Engineer: How does an antibody grip a mostly helical surface where small alanines and other nonpolar residues lie among charged side chains? That is the problem posed by this BON domain-containing protein from Rhizobium.

The target sequence is MVFKPGTFFGEQPEIEVEFKNHAKLEEDIANALAVAGGIDAADVNVTVDGAGVVLSGSVATQEEIARATAVAEAISGTHPVRNDIAIG

The starting Fv, numbered sequentially along each chain, is VH: QVQLVESGGGLVKPGGSLRLSCAASGFTFSLSGLNWVRQAPGKGLEWVGRIQSEAFNYTTDHAAPVKGRFAISRDDSENTLYLQMNSLKTEDTAVYYCTTRVVLEEGGSLRLGFVWGQGTMVTVSS VL: DIQMTQSPSSLSASVGDRVTITCRAGQSVSTQLNWYQQKPGKAPKLLIYAASDLQSGVPSRFSGSGSGTDFTLTISSLQREDFATYYCQQYYGYLSFGGGTKVEIK

Analyst: It has to cover the nonpolar patches while leaving polar groups with partners or water. All structures and outcomes here are computed predictions, untested by experiment. Each mutant is built on, and compared with, the working design, meaning the best so far.

Engineer: What's the verdict on VH E105->Y, in CDR-H3?

Analyst: Unfavourable, with weaker predicted binding. E105 forms a salt bridge with target R67, which neutral tyrosine cannot do. The mutant has no reliable pose, so the lost charge pairing is only a plausible cause.

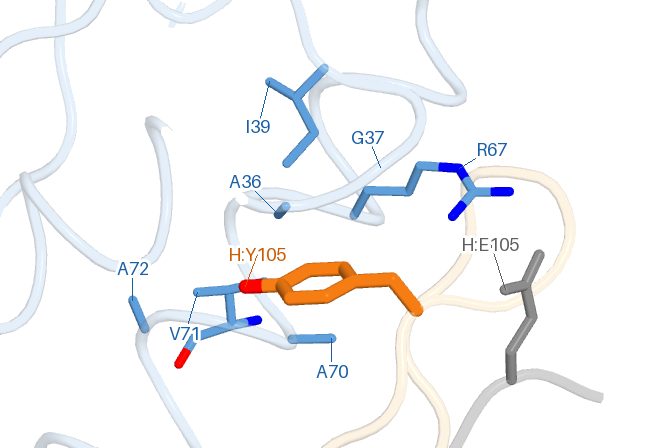
VH E105->Y overlaid on the earlier pose near target R67 and A70, with the old side chain gray, the new one orange and target residues blue. Throughout, dashed lines are the polar contacts of just the one model drawn; the discussion ignores those that don't recur across predictions.

Engineer: In which direction do VH E54->Y and E105->D push binding?

Analyst: Downward, in the prediction. E54, in CDR-H2, lies against target K24 and pairs with its charge. Tyrosine removes that acid, while aspartate at 105 keeps the charge but shortens the reach toward target R67. The complex is too uncertain to show which matters.

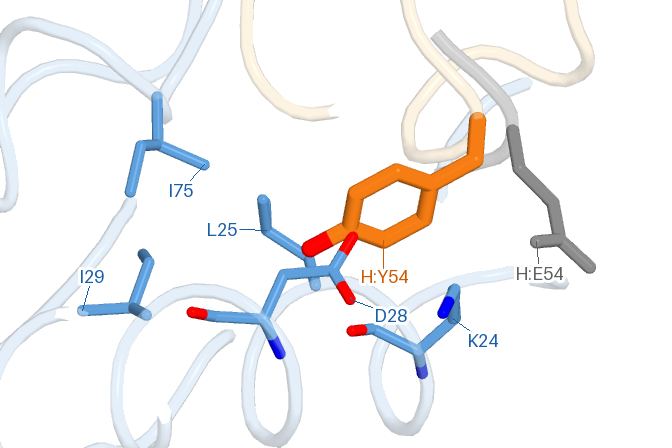
VH E54->Y overlaid on the earlier pose near target K24, L25 and D28.

Engineer: After VH A55->V and G108->S, does the binder bind more or less avidly?

Analyst: Less avidly, the model suggests. A55 nestles against target K24 and L25, and its backbone hydrogen-bonds to target N21. The G108 backbone bonds to target R67. Larger side chains might crowd these close approaches, but no dependable pose emerges to confirm that.

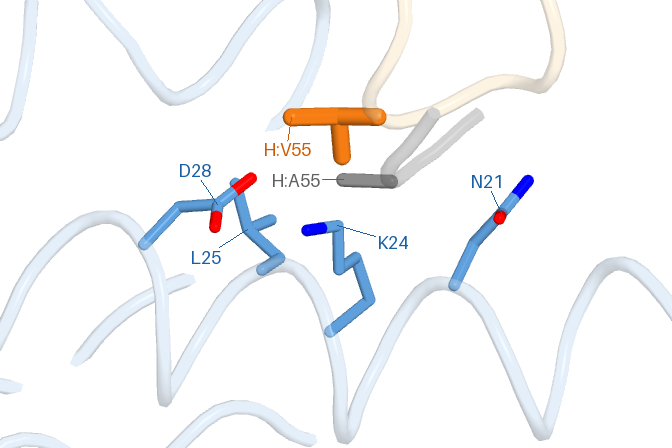
VH A55->V with target N21, K24, L25 and D28.

Engineer: What's the verdict on VH L110->Q?

Analyst: Unfavourable: predicted binding weakens. L110 rests on target R67, whose long side chain has a hydrocarbon stretch below the charged tip. A polar amide probably covers that less well, though glutamine's placement is unresolved.

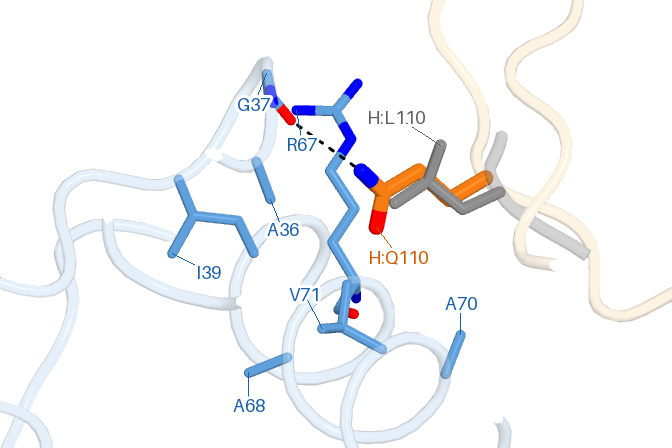
VH L110->Q with target R67, A70 and V71.

Engineer: Which way do VH E54->D, E105->G and L112->I push binding?

Analyst: Downward, as modelled. Together they shorten the acid facing target K24, delete the one facing target R67, and reshape the leucine lying over target E73 and A74. The mutant has no trustworthy pose, and no single substitution can be blamed.

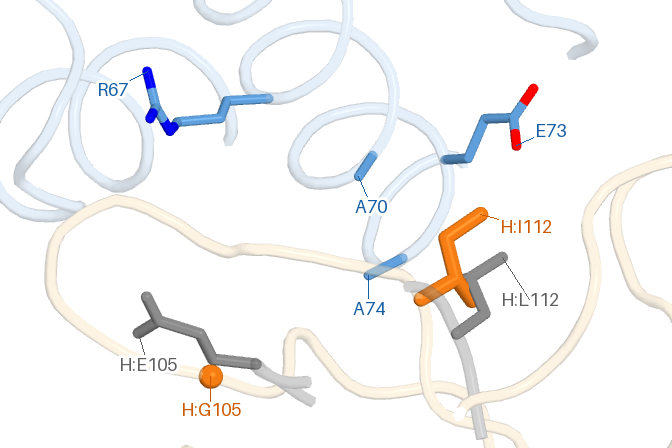
VH L112->I and E105->G with target R67, A70, E73 and A74.

Engineer: After VH A55->K, N57->S and V103->S, is binding more or less avid?

Analyst: Less avid, by prediction. Lysine puts bulk and positive charge beside target K24, and serine replaces the N57 amide that hydrogen-bonds to target N21. Position 103, where valine grazes target A70, V71 and A74, turns polar. With the pose uncertain, these effects cannot be separated, and the starting Fv remains the working design.

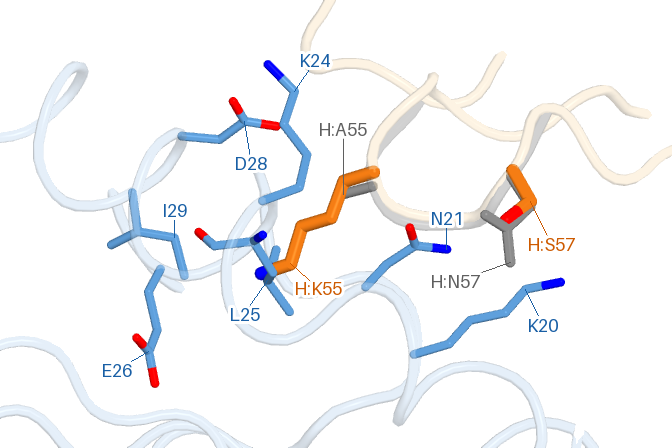
VH A55->K and N57->S overlaid on the earlier pose near target N21, K24 and L25.

Engineer: What's the verdict on VH V103->A?

Analyst: Strongly favourable: predicted binding improves greatly. Where valine only skims the helix, alanine settles against target A70. The pose shifts, and VH L110 also reaches A70. I infer that a smaller, still nonpolar side chain lets CDR-H3 seat better. This becomes the working design.

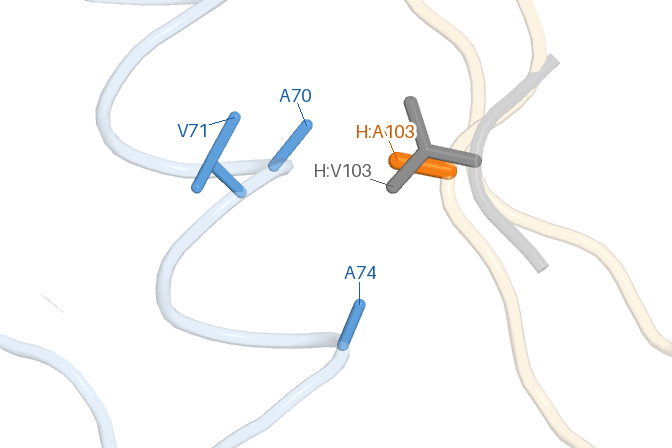
VH V103->A with target A70, V71 and A74.

Engineer: In which direction do VH R101->K and S109->N push binding?

Analyst: Upward, in the model. Lysine preserves arginine's hydrogen bonds to the backbone of target E73 and G77, around a helix end where exposed carbonyls suit a positive donor. N109 brushes target R67, as serine does, and also E63. The pose moves, and VH L110 and L112 lose their packing on target A70, so the contacts don't explain the gain. Both substitutions carry forward.

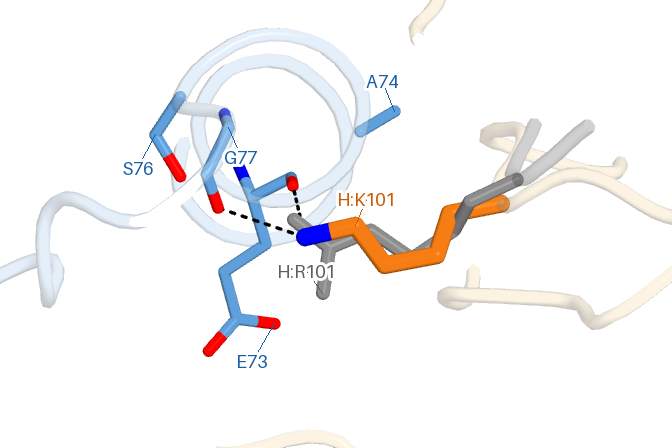
VH R101->K with target E73, A74, S76 and G77.

Engineer: After VH N57->S, VH R111->H and VL Q32->Y, does it bind more or less avidly?

Analyst: More avidly, the prediction suggests. In the working design, N57 now only skims target V17 and N21, and serine restores a hydrogen bond to N21. H111, like the arginine, hardly meets target A70. In CDR-L1, tyrosine replaces a glutamine with no stable contact and lies against target P80, a natural partner for an aromatic ring. The credit cannot be divided, and all three join the working design.

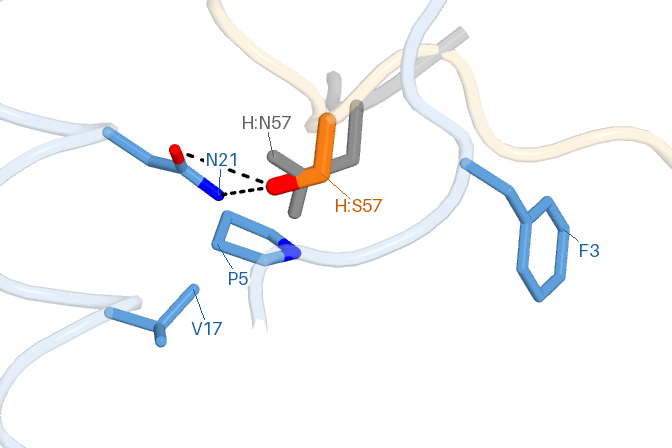
VH N57->S with target F3, P5, V17 and N21.

Engineer: What's the verdict on VH N109->K with VL V29->I and S30->G?

Analyst: Neutral. Predicted binding is about the same. K109 grazes target R67 and loses the faint contact with target E63, while neither VL position engages the target before or after. VL Y32 gains packing on target E73, and VL Y92 on target P80, without evident benefit. The working design stays.

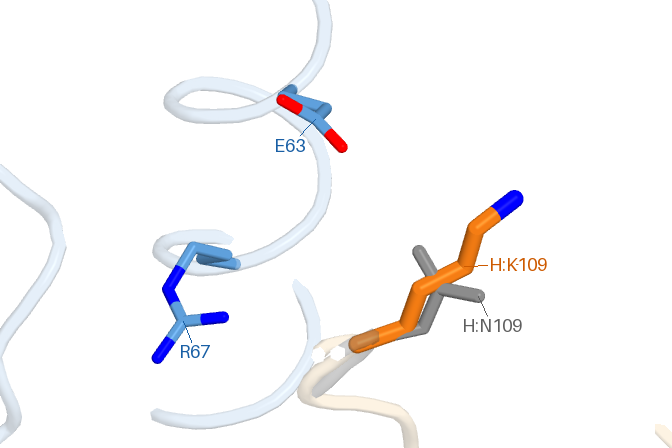
VH N109->K with target E63 and R67.

Engineer: Which way does VH F56->A push binding?

Analyst: Downward, as computed. The CDR-H2 phenylalanine spans target L25, S76, G77 and H79, bridging a helix and a loop. Alanine leaves these contacts behind and merely brushes target N21. This pocket appears to need a large nonpolar side chain, so F56 stays.

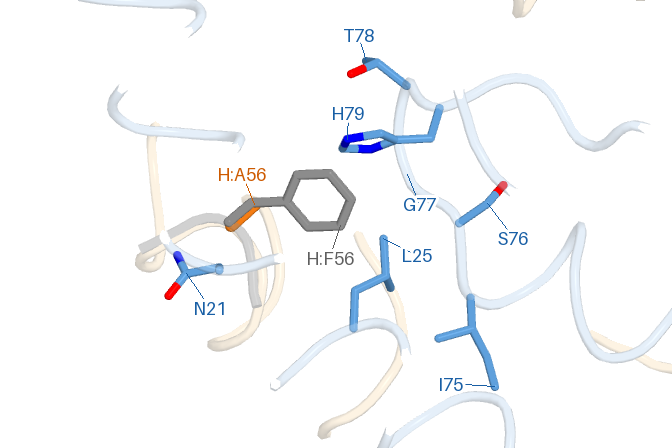
VH F56->A with target N21, L25, S76, G77 and H79.

Engineer: After VH A55->L and A103->N, is binding more or less avid?

Analyst: Far less avid, by prediction. One alanine fits against target K24 and L25, the other against target A70. Both replacements are bigger, and asparagine brings polarity to a nonpolar patch. Crowding at either site is plausible, but there is no reliable pose to check, and the pair is dropped.

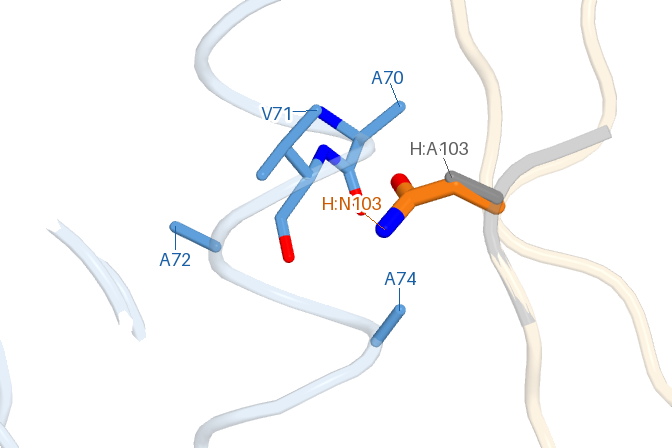
VH A103->N overlaid on the earlier pose near target A70, V71 and A74.

Engineer: What's the verdict on VH R50->F, in CDR-H2?

Analyst: Neutral, with little change in modelled binding. Arginine scarcely reaches target T78, whereas phenylalanine sits against it. VH Q52 also gains a hydrogen bond to T78, and VL Y94 packs there. The added contact brings no clear advantage, so R50 stays.

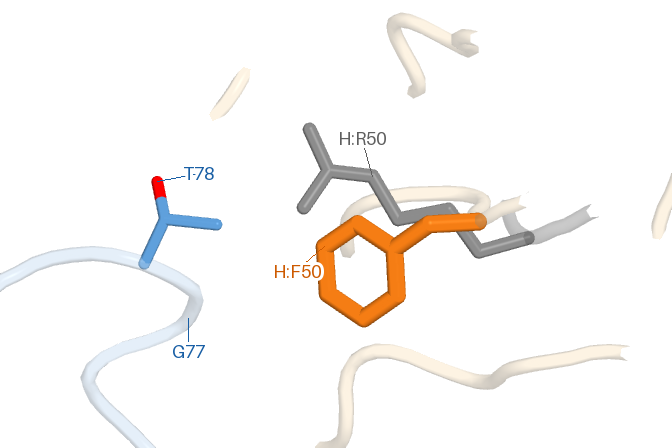
VH R50->F with target G77 and T78.

Engineer: In which direction do VH L31->I, L110->V and L112->N push binding?

Analyst: Sharply downward, in the prediction. In CDR-H1, I31 keeps leucine's contacts with target D28 and I75. V110 holds target R67 and adds A70. N112 still covers target E73 and A74, and hydrogen-bonds to the A70 backbone. However, the pose shifts, and VH K101 loses its bond to target G77 while gaining packing on A74. That loss, or the cost of burying an amide, might contribute, but the contacts don't account for so large a drop. The leucines stay.

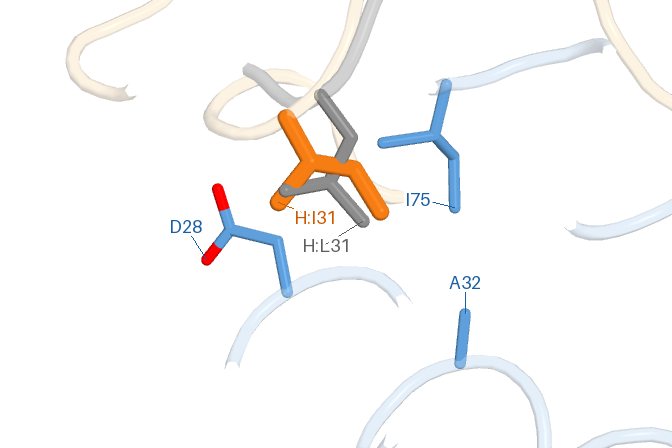
VH L31->I with target D28, A32 and I75.

Engineer: After VH Y58->N and VL Y92->F, does it bind more or less avidly?

Analyst: Apparently neither; predicted binding looks unchanged. VH position 58 has no lasting target contact either way. In CDR-L3, Y92 grazes target T78, whereas phenylalanine lies on target P80. VL Y32 gains packing on target E73, but VH E54 loses its salt bridge to target K24. These effects may cancel, and neither substitution is kept.

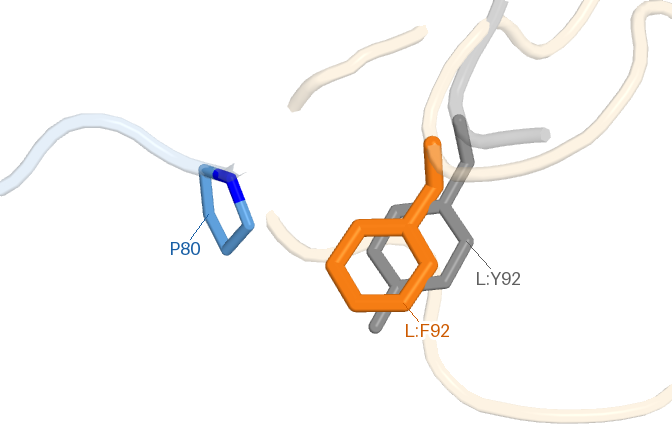
VL Y92->F with target P80.

Engineer: Which design comes out best overall?

Analyst: The one carrying VH N57->S, R101->K, V103->A, S109->N and R111->H, plus VL Q32->Y. It is predicted to bind far better than the starting Fv, with a confidently modelled interface.

Its sequence is VH: QVQLVESGGGLVKPGGSLRLSCAASGFTFSLSGLNWVRQAPGKGLEWVGRIQSEAFSYTTDHAAPVKGRFAISRDDSENTLYLQMNSLKTEDTAVYYCTTKVALEEGGNLHLGFVWGQGTMVTVSS VL: DIQMTQSPSSLSASVGDRVTITCRAGQSVSTYLNWYQQKPGKAPKLLIYAASDLQSGVPSRFSGSGSGTDFTLTISSLQREDFATYYCQQYYGYLSFGGGTKVEIK

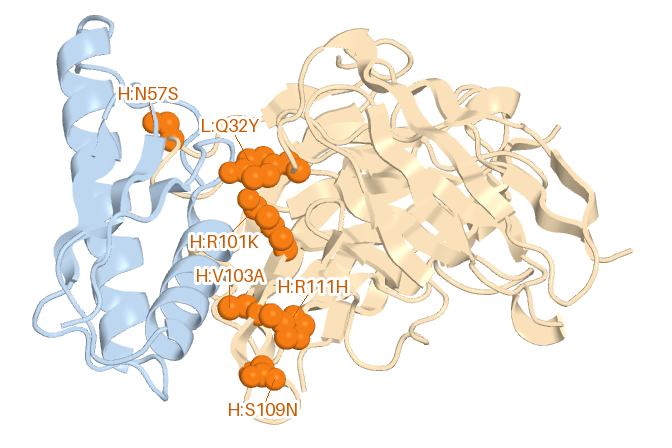
The whole final complex, with the target pale blue, the binder pale orange and side chains that differ from the start as orange spheres.

Engineer: So what does this target want from a binder?

Analyst: The predictions favour side chains sized to each spot. The clearest cases are a small alanine at VH 103 against target A70 and a large aromatic at VH 56 between target L25 and H79. They also favour glutamate at VH 105 and leucine at VH 110, both meeting target R67.

Other preferences rest on combined substitutions and are less certain. In VH, these are E54 for target K24, S57 for target N21, K101 for the backbone at the helix end, little bulk at 55 and 108, and leucines at 31 and 112 over target I75 and A74. In VL, Y32 covers target P80.

The predictions argue against trimming VH F56, removing the VH E105 charge, enlarging the snug alanines, or making the nonpolar CDR-H3 contacts polar. Extra packing around target T78 and P80, beyond what VL Y32 supplies, brings no clear predicted gain.